Side-chain changes in a nanobody modelled against a Crp/Fnr family regulator

The target was a putative Crp/Fnr family transcriptional regulator from Cyanophyceae, possibly a single domain of it: MADRKMLEPVRTIELFQKAPSPMTFYAGQIIFREGDLGDVMYGIIEGEVQMWVNGKVIETLYSGDVFGTGALIHSDFQRTSTAIAVTDTQLGFLDRQRFLYAVHQTPMFSLQIMKSYSDRFRRLKSQASLNN

The starting binder was a nanobody, numbered sequentially along its chain: QVQLQESGGGLVQAGGSLRLSCAASGRTGSITIVGWYRQAPGKERELVATINSDGITGYADSVRGRFTIARDNAKNTVYLQMNSLNPEDTAVYYCNAASRLSPYSPPDHYWGQGTQVTVSS

Computed backbone of the complex, before any changes:
């Protein structure tokens, strides 16, 4: 009875975000730039996002993935990559207070976030071993 | 839109102190984070200190313990107190404000014109 959709962090983000509707970005739009100060983290409701570092695509993220959480965690608030919408994309988003509130109300959200980043880290490690 | 004006730079001897000000005007209520950056000749602009709307602060390792960032909301001004200055702190100092004017737009960043800080040995 495991429902993988029930474990996706983006559903929790939608529940706890302040705005009544998601953010919309059109294909080609920059969501944030490397070096910018960040004020929210995002979850992909629908669409596709590329993460860029130094002009190179590092990752492609899809519906259900989260990104931009590091700016809420680190006290420098910095974005370490550029996020670009590849397709028309709808994003849920939380500021730091809403993120902490979501964790308080739904502790499973912490595991959802950690799993999302763990999966990305596993993919990056696999890619690095192939490109050695 | 947001406008930022830095002030308080100048020439100071090593070991001295300066306080920089970043005065904000316009739609200042939409500002979520203010950061101080610096750029020395021939170097890339680097982040020095940050403060967000909750009062959480961050510092570059090179200035931690010597610099303090603080906000005065009544004056819409963010200060950078710089103590124990050394010649390596010589740079143009810029403030930046991150602002989200619409929940459906990417954040905008606004820069001041910069203020020169020169620390003589």
């Amino acid at each position: 009875m495991a429902d993988r959709k029930m474990l996706e962090p983006v559903r929790t983000i939608e529940l706890f975000q302040k705005a009544p509707s998601p953010m919309t970005f059109y294909a080609g739009q920059i969501i944030f730039r490397e070096g910018d100060l960040g004020d929210v983290m995002y979850g992909i409701i629908e669409g596709e996002v590329q993460m860029w570092v130094n002009g190179k695509v590092i990752e492609t993220l899809y519906s259900g993935d989260v990104f931009g959480t590091g700016a809420l965690i680190h006290s420098d608030f910095q974005r370490t990559s550029t996020a670009i919408a590849v397709t028309d994309t709808q994003l849920g988003f939380l500021d730091r207070q809403r993120f902490l509130y979501a964790v308080h109300q739904t502790p499973m959200f912490s595991l959802q976030i950690m799993k999302s980043y763990s999966d990305r880290f596993r993919r990056l490690k696999s890619q690095a071993s192939l490109n050695n | 839109q947001v406008q930022l004006q830095e002030s308080g730079g100048g020439l100071v001897q090593a070991g001295g102190s300066l306080r920089l000000s970043c005065a904000a005007s316009g739609r200042t209520g939409s500002i979520t984070i203010v950061g101080w950056y610096r750029q020395a000749p021939g170097k890339e602009r680097e982040l020095v200190a940050t403060i967000n709307s909750d009062g959480i602060t961050g510092y570059a390792d090179s200035v931690r313990g010597r610099f303090t960032i603080a906000r005065d909301n009544a004056k819409n001004t963010v200060y950078l107190q710089m103590n124990s200055l050394n010649p390596e702190d010589t740079a143009v100092y810029y403030c930046n404000a991150a602002s989200r004017l619409s929940p459906y737009s990417p954040p905008d960043h606004y820069w001041g014109q910069g203020t020169q800080v020169t620390v003589s040995s």

All structures were computed models, and the binding outcomes drawn from them were predictions rather than measurements.

The first variant was T50Y+I56V+N96L. In CDR2, T50 hydrogen-bonded to the target's S75 backbone and touched D76 and F77, while I56 lay against F77 and R96. N96 in CDR3 grazed the target's L37. Our model estimated that the changes greatly diminished binding. No reliable complex emerged. Tyrosine may have been too large for position 50, but its effect could not be isolated.

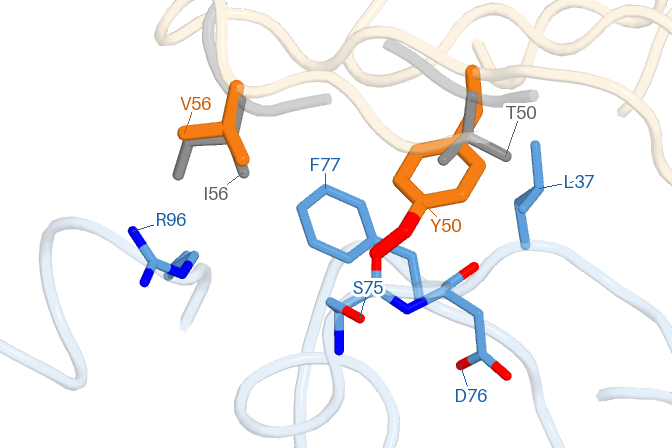
T50Y and I56V near target S75, D76, F77 and R96, with old side chains gray, new ones orange and target residues blue. Only one of the repeated predictions is pictured each time, with dashes for its possible hydrogen bonds; the description keeps to bonds found in a majority of the models.

P107K replaced a CDR3 proline that had no steady target contact. The variant's predicted grip was far looser than before. K107 formed a salt bridge with the target's D39 and a hydrogen bond to its L37 backbone, but also approached its R79. Repulsion from that arginine, or loss of the proline's rigidity, may have outweighed the gains.

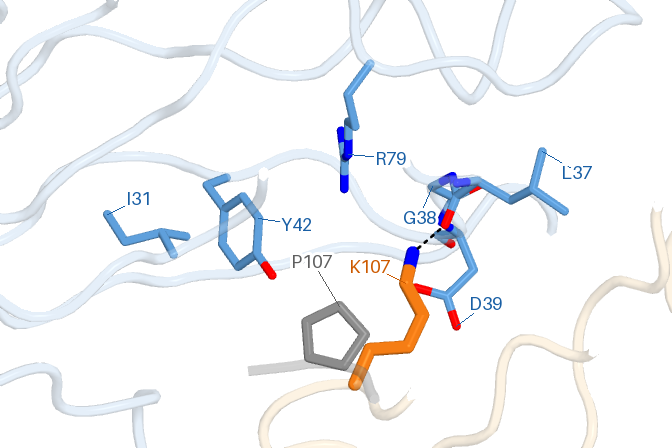
P107K near target L37, D39 and R79.

T50R+Y104R put arginines at the CDR2 contact with target S75, D76 and F77 and at a CDR3 tyrosine that brushed S21 and M23. Were the pair adopted, the target would be held much more weakly, by the model's estimate. The variant could not be placed reliably, leaving the cause unresolved.

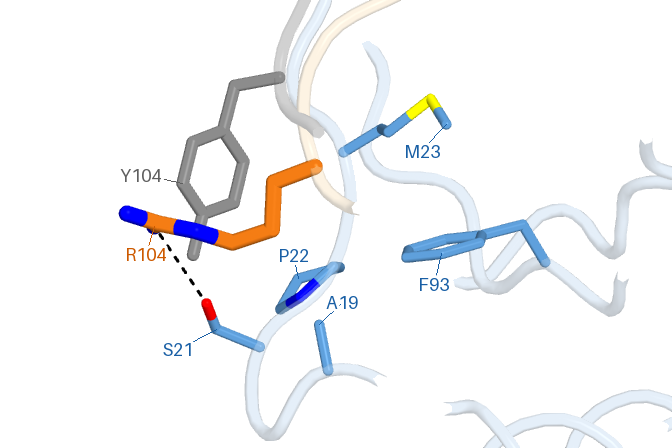
Y104R near target S21 and M23.

H109Q altered a CDR3 histidine resting on the target's D36. It improved predicted binding and became the incumbent, the design on which further changes were made. Q109 kept that contact and hydrogen-bonded to the target's L37 backbone, while the binder's P107 settled against D39. The flexible amide probably reached a backbone partner that the ring could not.

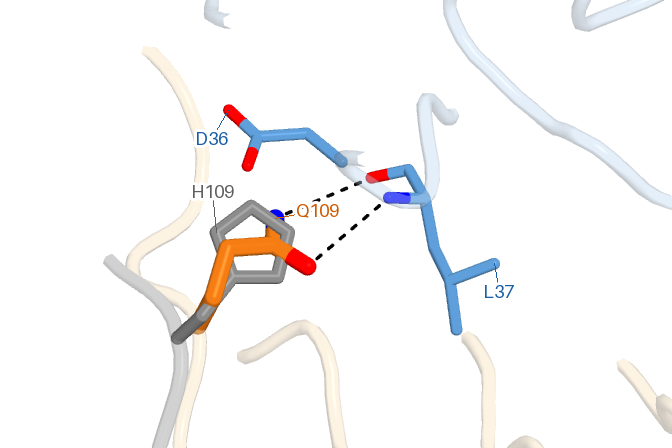
H109Q beside target D36 and L37.

I33A+G35L+N52D came next. In CDR1, I33 touched target L37, G38, D39 and F77, and G35 lay just within reach of L37. N52 in CDR2 rested on F77. The model estimated a large loss of binding and gave no dependable complex. Lost nonpolar surface at 33, crowding at 35 and a charge beside the target's aromatic ring were all plausible causes.

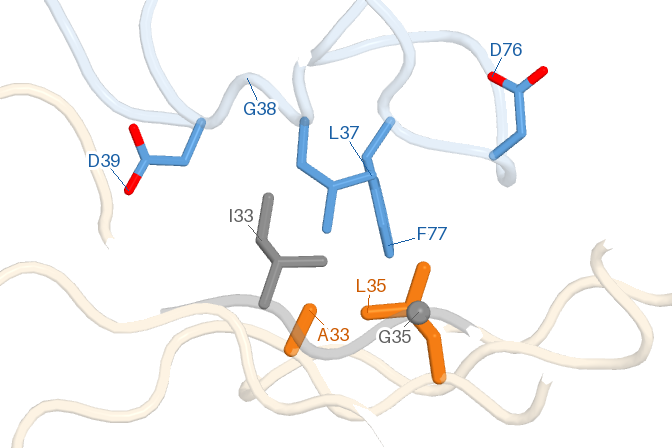
I33A and G35L near target L37, G38, D39 and F77.

D54E+R100E+P106Y changed a CDR2 aspartate bonded to target Q97, a CDR3 arginine that paired with D39 and touched V40, and a CDR3 proline lying on F25. The modelled grip was much looser than the incumbent's. E54 gained a salt bridge with the target's R96, and Y106 contacted its M23, F25 and T24 backbone. E100, although bonded to the backbone of D39, brought a like charge close to that residue, which was the likeliest liability.

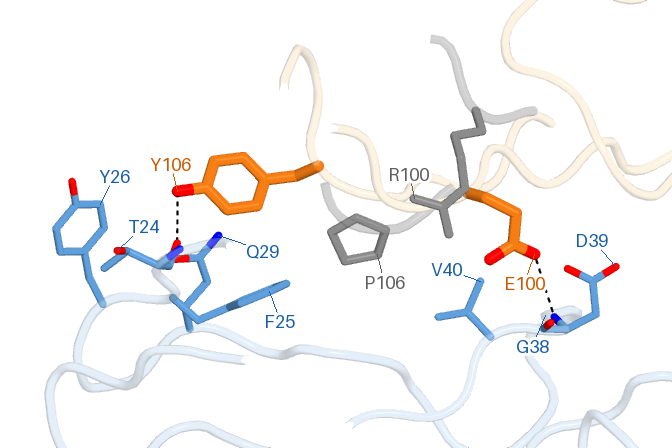
R100E and P106Y near target T24, F25, D39 and V40.

T50H+Y104H replaced the threonine facing target S75, D76 and F77 and the tyrosine that now lay along A19, P20 and S21. With both adopted, the target was expected to be held far more weakly. No credible complex was obtained, as with the earlier bulky residues at position 50, although each had been accompanied by other changes.

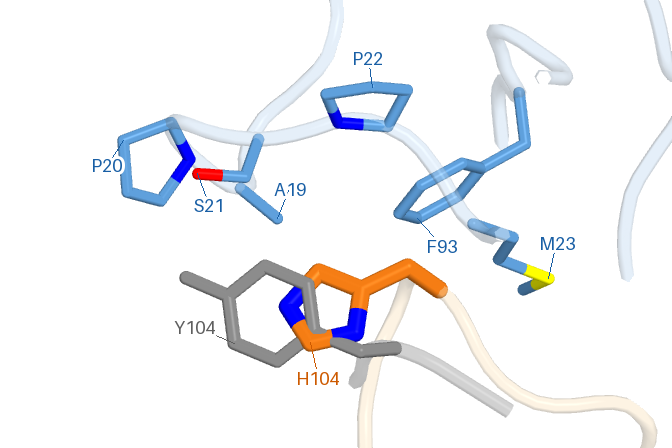
Y104H near target A19, P20 and S21, with the variant laid onto the earlier design's pose.

I33N changed only the isoleucine against target L37, G38, D39 and F77. It sharply weakened predicted binding. N33 still touched L37 and hydrogen-bonded to the G38 backbone, but no longer met D39 or F77. A polar bond was apparently a poor substitute for nonpolar contact reaching the aromatic ring.

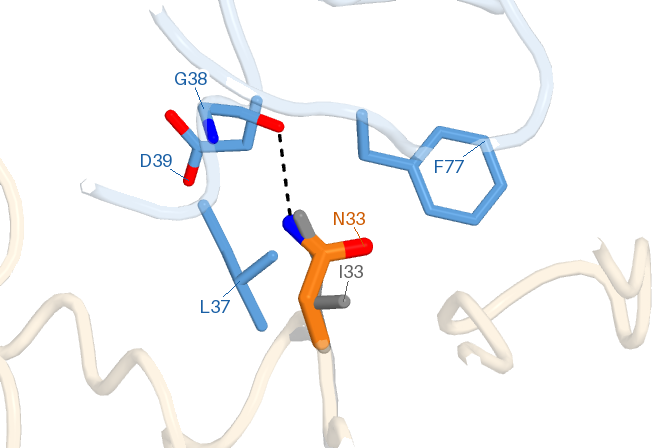
I33N near target L37, G38, D39 and F77.

N96G+P103S altered CDR3 residues that only skirted the target, N96 at L37 and P103 at A19, M23 and F93. Our model estimated that binding was essentially unchanged, and the incumbent was retained. Both new residues stayed marginal, which probably explained the tolerance. The binder's R100 switched its salt bridge from target D39 to D95, suggesting that either acid could serve.

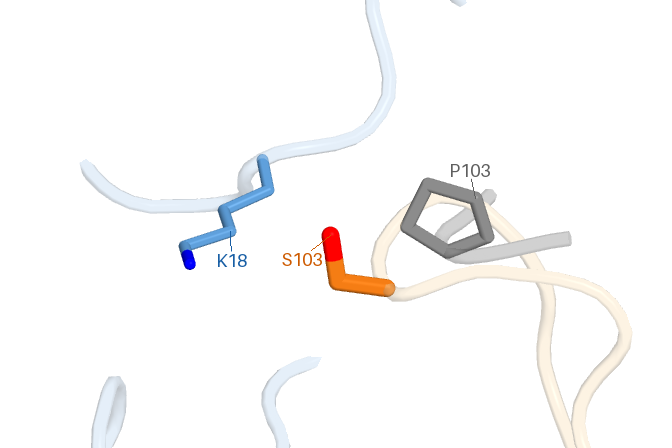
P103S near target K18, with the old binder laid onto the new pose.

D54T+S105A replaced the aspartate bonded to target Q97 and a CDR3 serine in faint contact with M23. The predicted grip was looser than before. T54 had no steady partner, whereas A105 sat much as the serine had, so the lost hydrogen bond was the more likely cause.

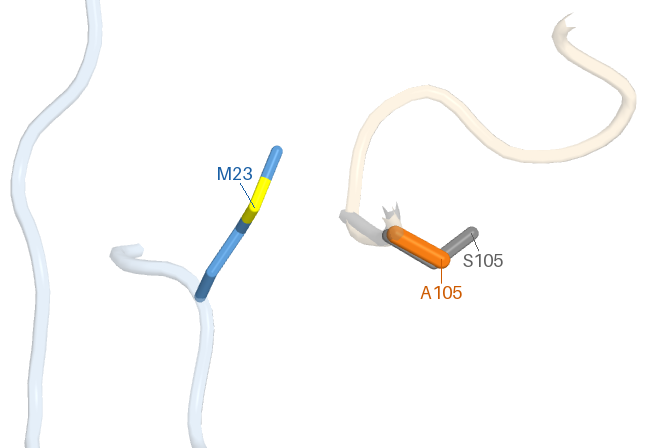
S105A near target M23.

I33F put an aromatic ring in place of the isoleucine touching target L37, G38, D39 and F77. If it were adopted, the model indicated, the target would be held much more weakly. F33 reached the same residues, but the binder's T32 lost its hold on D39 and T50 lost contact with D76. The larger ring may have displaced its neighbors, so hydrophobicity alone did not seem sufficient.

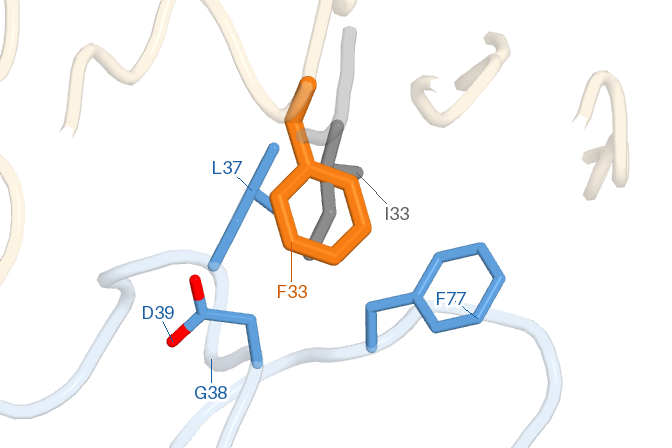
I33F near target L37, G38, D39 and F77.

G29D+S105R+P107L changed a CDR1 glycine with no stable contact, the serine grazing target M23 and the proline against D39. The combination improved predicted binding and became the incumbent. R105 hydrogen-bonded to the target's T24 backbone and lay on F25, L107 covered G38 and D39, and D29 found no partner. The added CDR3 contacts were the probable source of the gain. Unlike lysine, leucine filled position 107 without bringing a charge toward the target's R79.

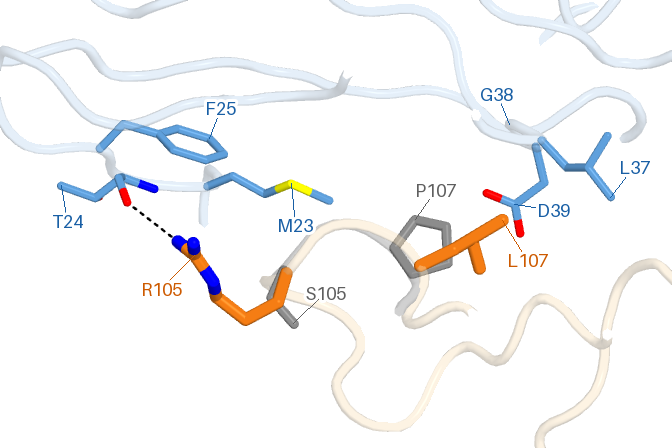
P107L and S105R near target T24, F25, G38 and D39.

T50N tested alone the threonine that bonded to the target's S75 backbone and touched D76 and F77. The model estimated that it greatly diminished binding. N50 kept F77 but bonded to the D76 backbone instead, while the binder's I33 lost G38 and its framework L47 lost Q78. Even a modest change in shape seemed to disturb the fit, consistent with the results for larger residues here.

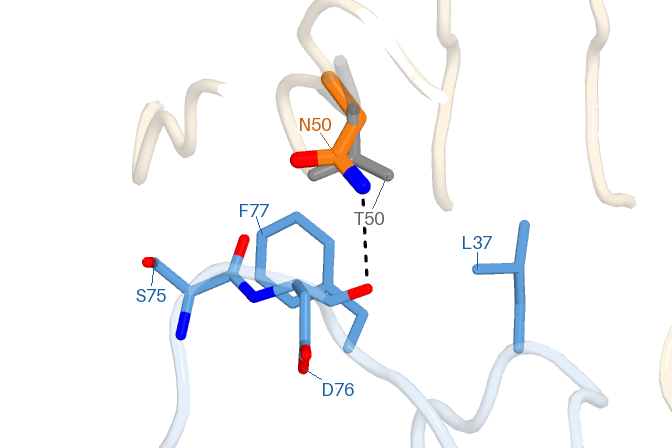
T50N near target S75, D76 and F77.

R100M+Q109R replaced the arginine paired with target D39 and the glutamine bonded to the L37 backbone. The predicted grip was far looser, and no trustworthy complex was found. Methionine could not form the salt bridge, and arginine may have fitted poorly at 109, but the two effects were not separable.

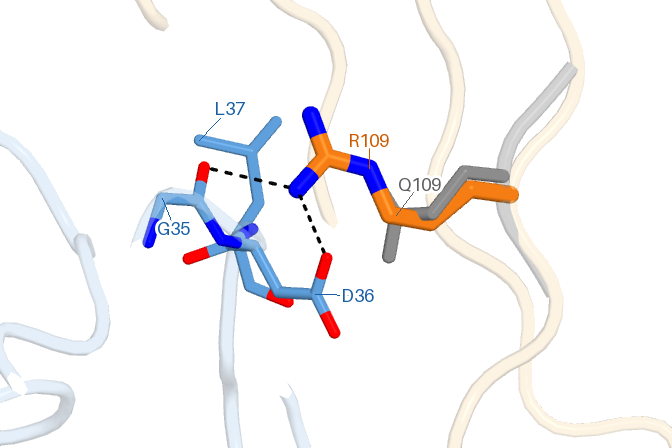
Q109R near target G35, D36 and L37.

T32R+A98Y changed a CDR1 threonine hydrogen-bonded to target D39 and a CDR3 alanine that scarcely reached L37. With these adopted, the target was predicted to be held more tightly, and the variant became the incumbent. Y98 lay against D36 and L37 and bonded to the L37 backbone, while the binder's Q109 moved its hydrogen bond to D36. R32 only brushed D39, and R105 lost its contact with target F25. The tyrosine probably contributed most by filling unused space, although it was not tested alone.

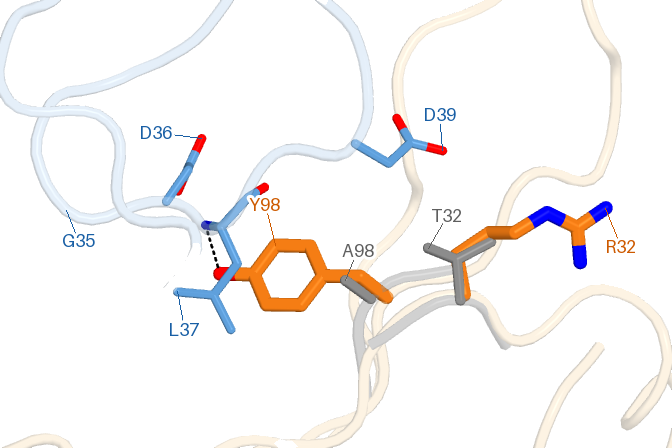
A98Y and T32R near target D36, L37 and D39.

Y104L replaced the tyrosine along target A19, P20 and S21. It had no appreciable effect on predicted binding and was not carried forward. L104 kept S21 and reached F93 instead of A19 and P20, apparently trading one nonpolar contact surface for an equivalent one.

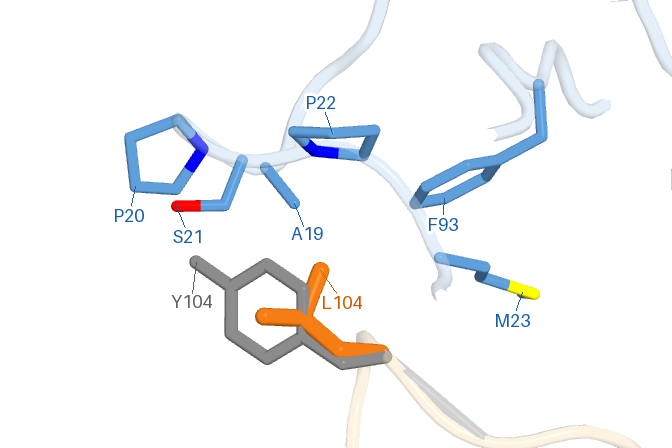
Y104L near target A19, P20, S21 and F93.

I33Y+R105N altered the isoleucine on target L37, G38 and F77 and the arginine that by now only grazed M23. Our model estimated that the pair diminished binding. Y33 kept its contacts and bonded to the G38 backbone, and N105 stayed peripheral. In CDR2, however, T50 lost its bond to target S75, N52 left F77 and I56 left R96. As with phenylalanine, a ring at 33 may have pushed nearby contacts out of place.

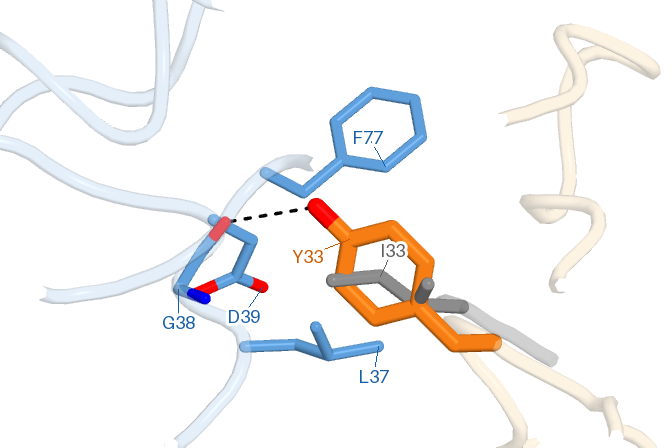
I33Y near target L37, G38 and F77.

I33V+R100K+L107I made conservative changes to the isoleucine on target L37, G38 and F77, the arginine paired with D39 and the leucine on G38 and D39. The modelled grip was much looser than before. V33 lost G38, K100 only brushed F93, and I107 had no steady contact. The binder's R32 formed salt bridges with D39 and D95, but Y98 lost its D36 contact and backbone bond. Exact length and branching appeared to matter, though no single change could be blamed.

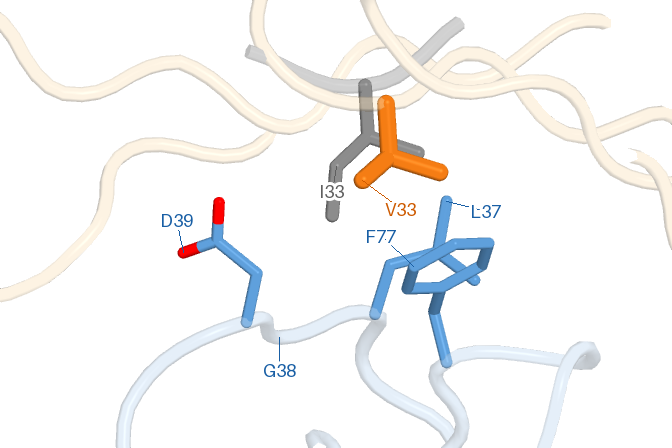
I33V near target L37, G38 and F77.

The best design overall carried G29D+T32R+A98Y+S105R+P107L+H109Q. It was predicted to bind far better than the starting nanobody, with a confidently modelled interface.

Its sequence was: QVQLQESGGGLVQAGGSLRLSCAASGRTDSIRIVGWYRQAPGKERELVATINSDGITGYADSVRGRFTIARDNAKNTVYLQMNSLNPEDTAVYYCNAYSRLSPYRPLDQYWGQGTQVTVSS

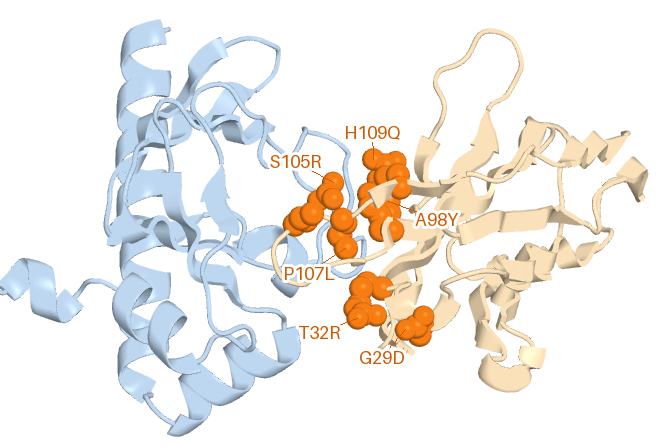
The whole final complex, with the target pale blue, the binder pale orange and side chains that differ from the start as orange spheres.

The predictions favored a binder that fitted closely to the target's D36–D39 and S75–Q78 loops. Position 33 called for a medium-sized aliphatic side chain, isoleucine, spanning target L37, G38 and F77. Position 50 called for a small hydroxyl-bearing one, threonine, bonded to the S75 backbone, with the binder's N52 and I56 also covering F77. In CDR3, the favored residues were tyrosine at 98 and glutamine at 109 against target D36 and L37, arginine at 100 opposite D39, and leucine at 107 over G38 and D39. Only the glutamine's benefit was shown in isolation. At the edge, the binder's P106 rested on target F25, and position 104 accepted tyrosine or leucine.

The predictions argued against polar or aromatic replacements at 33, asparagine or bulkier residues at 50, and lysine at 107. Less directly, they argued against giving up the arginine at 100, particularly for an acid. New hydrogen bonds and salt bridges tended not to help when they came at the expense of the existing fit.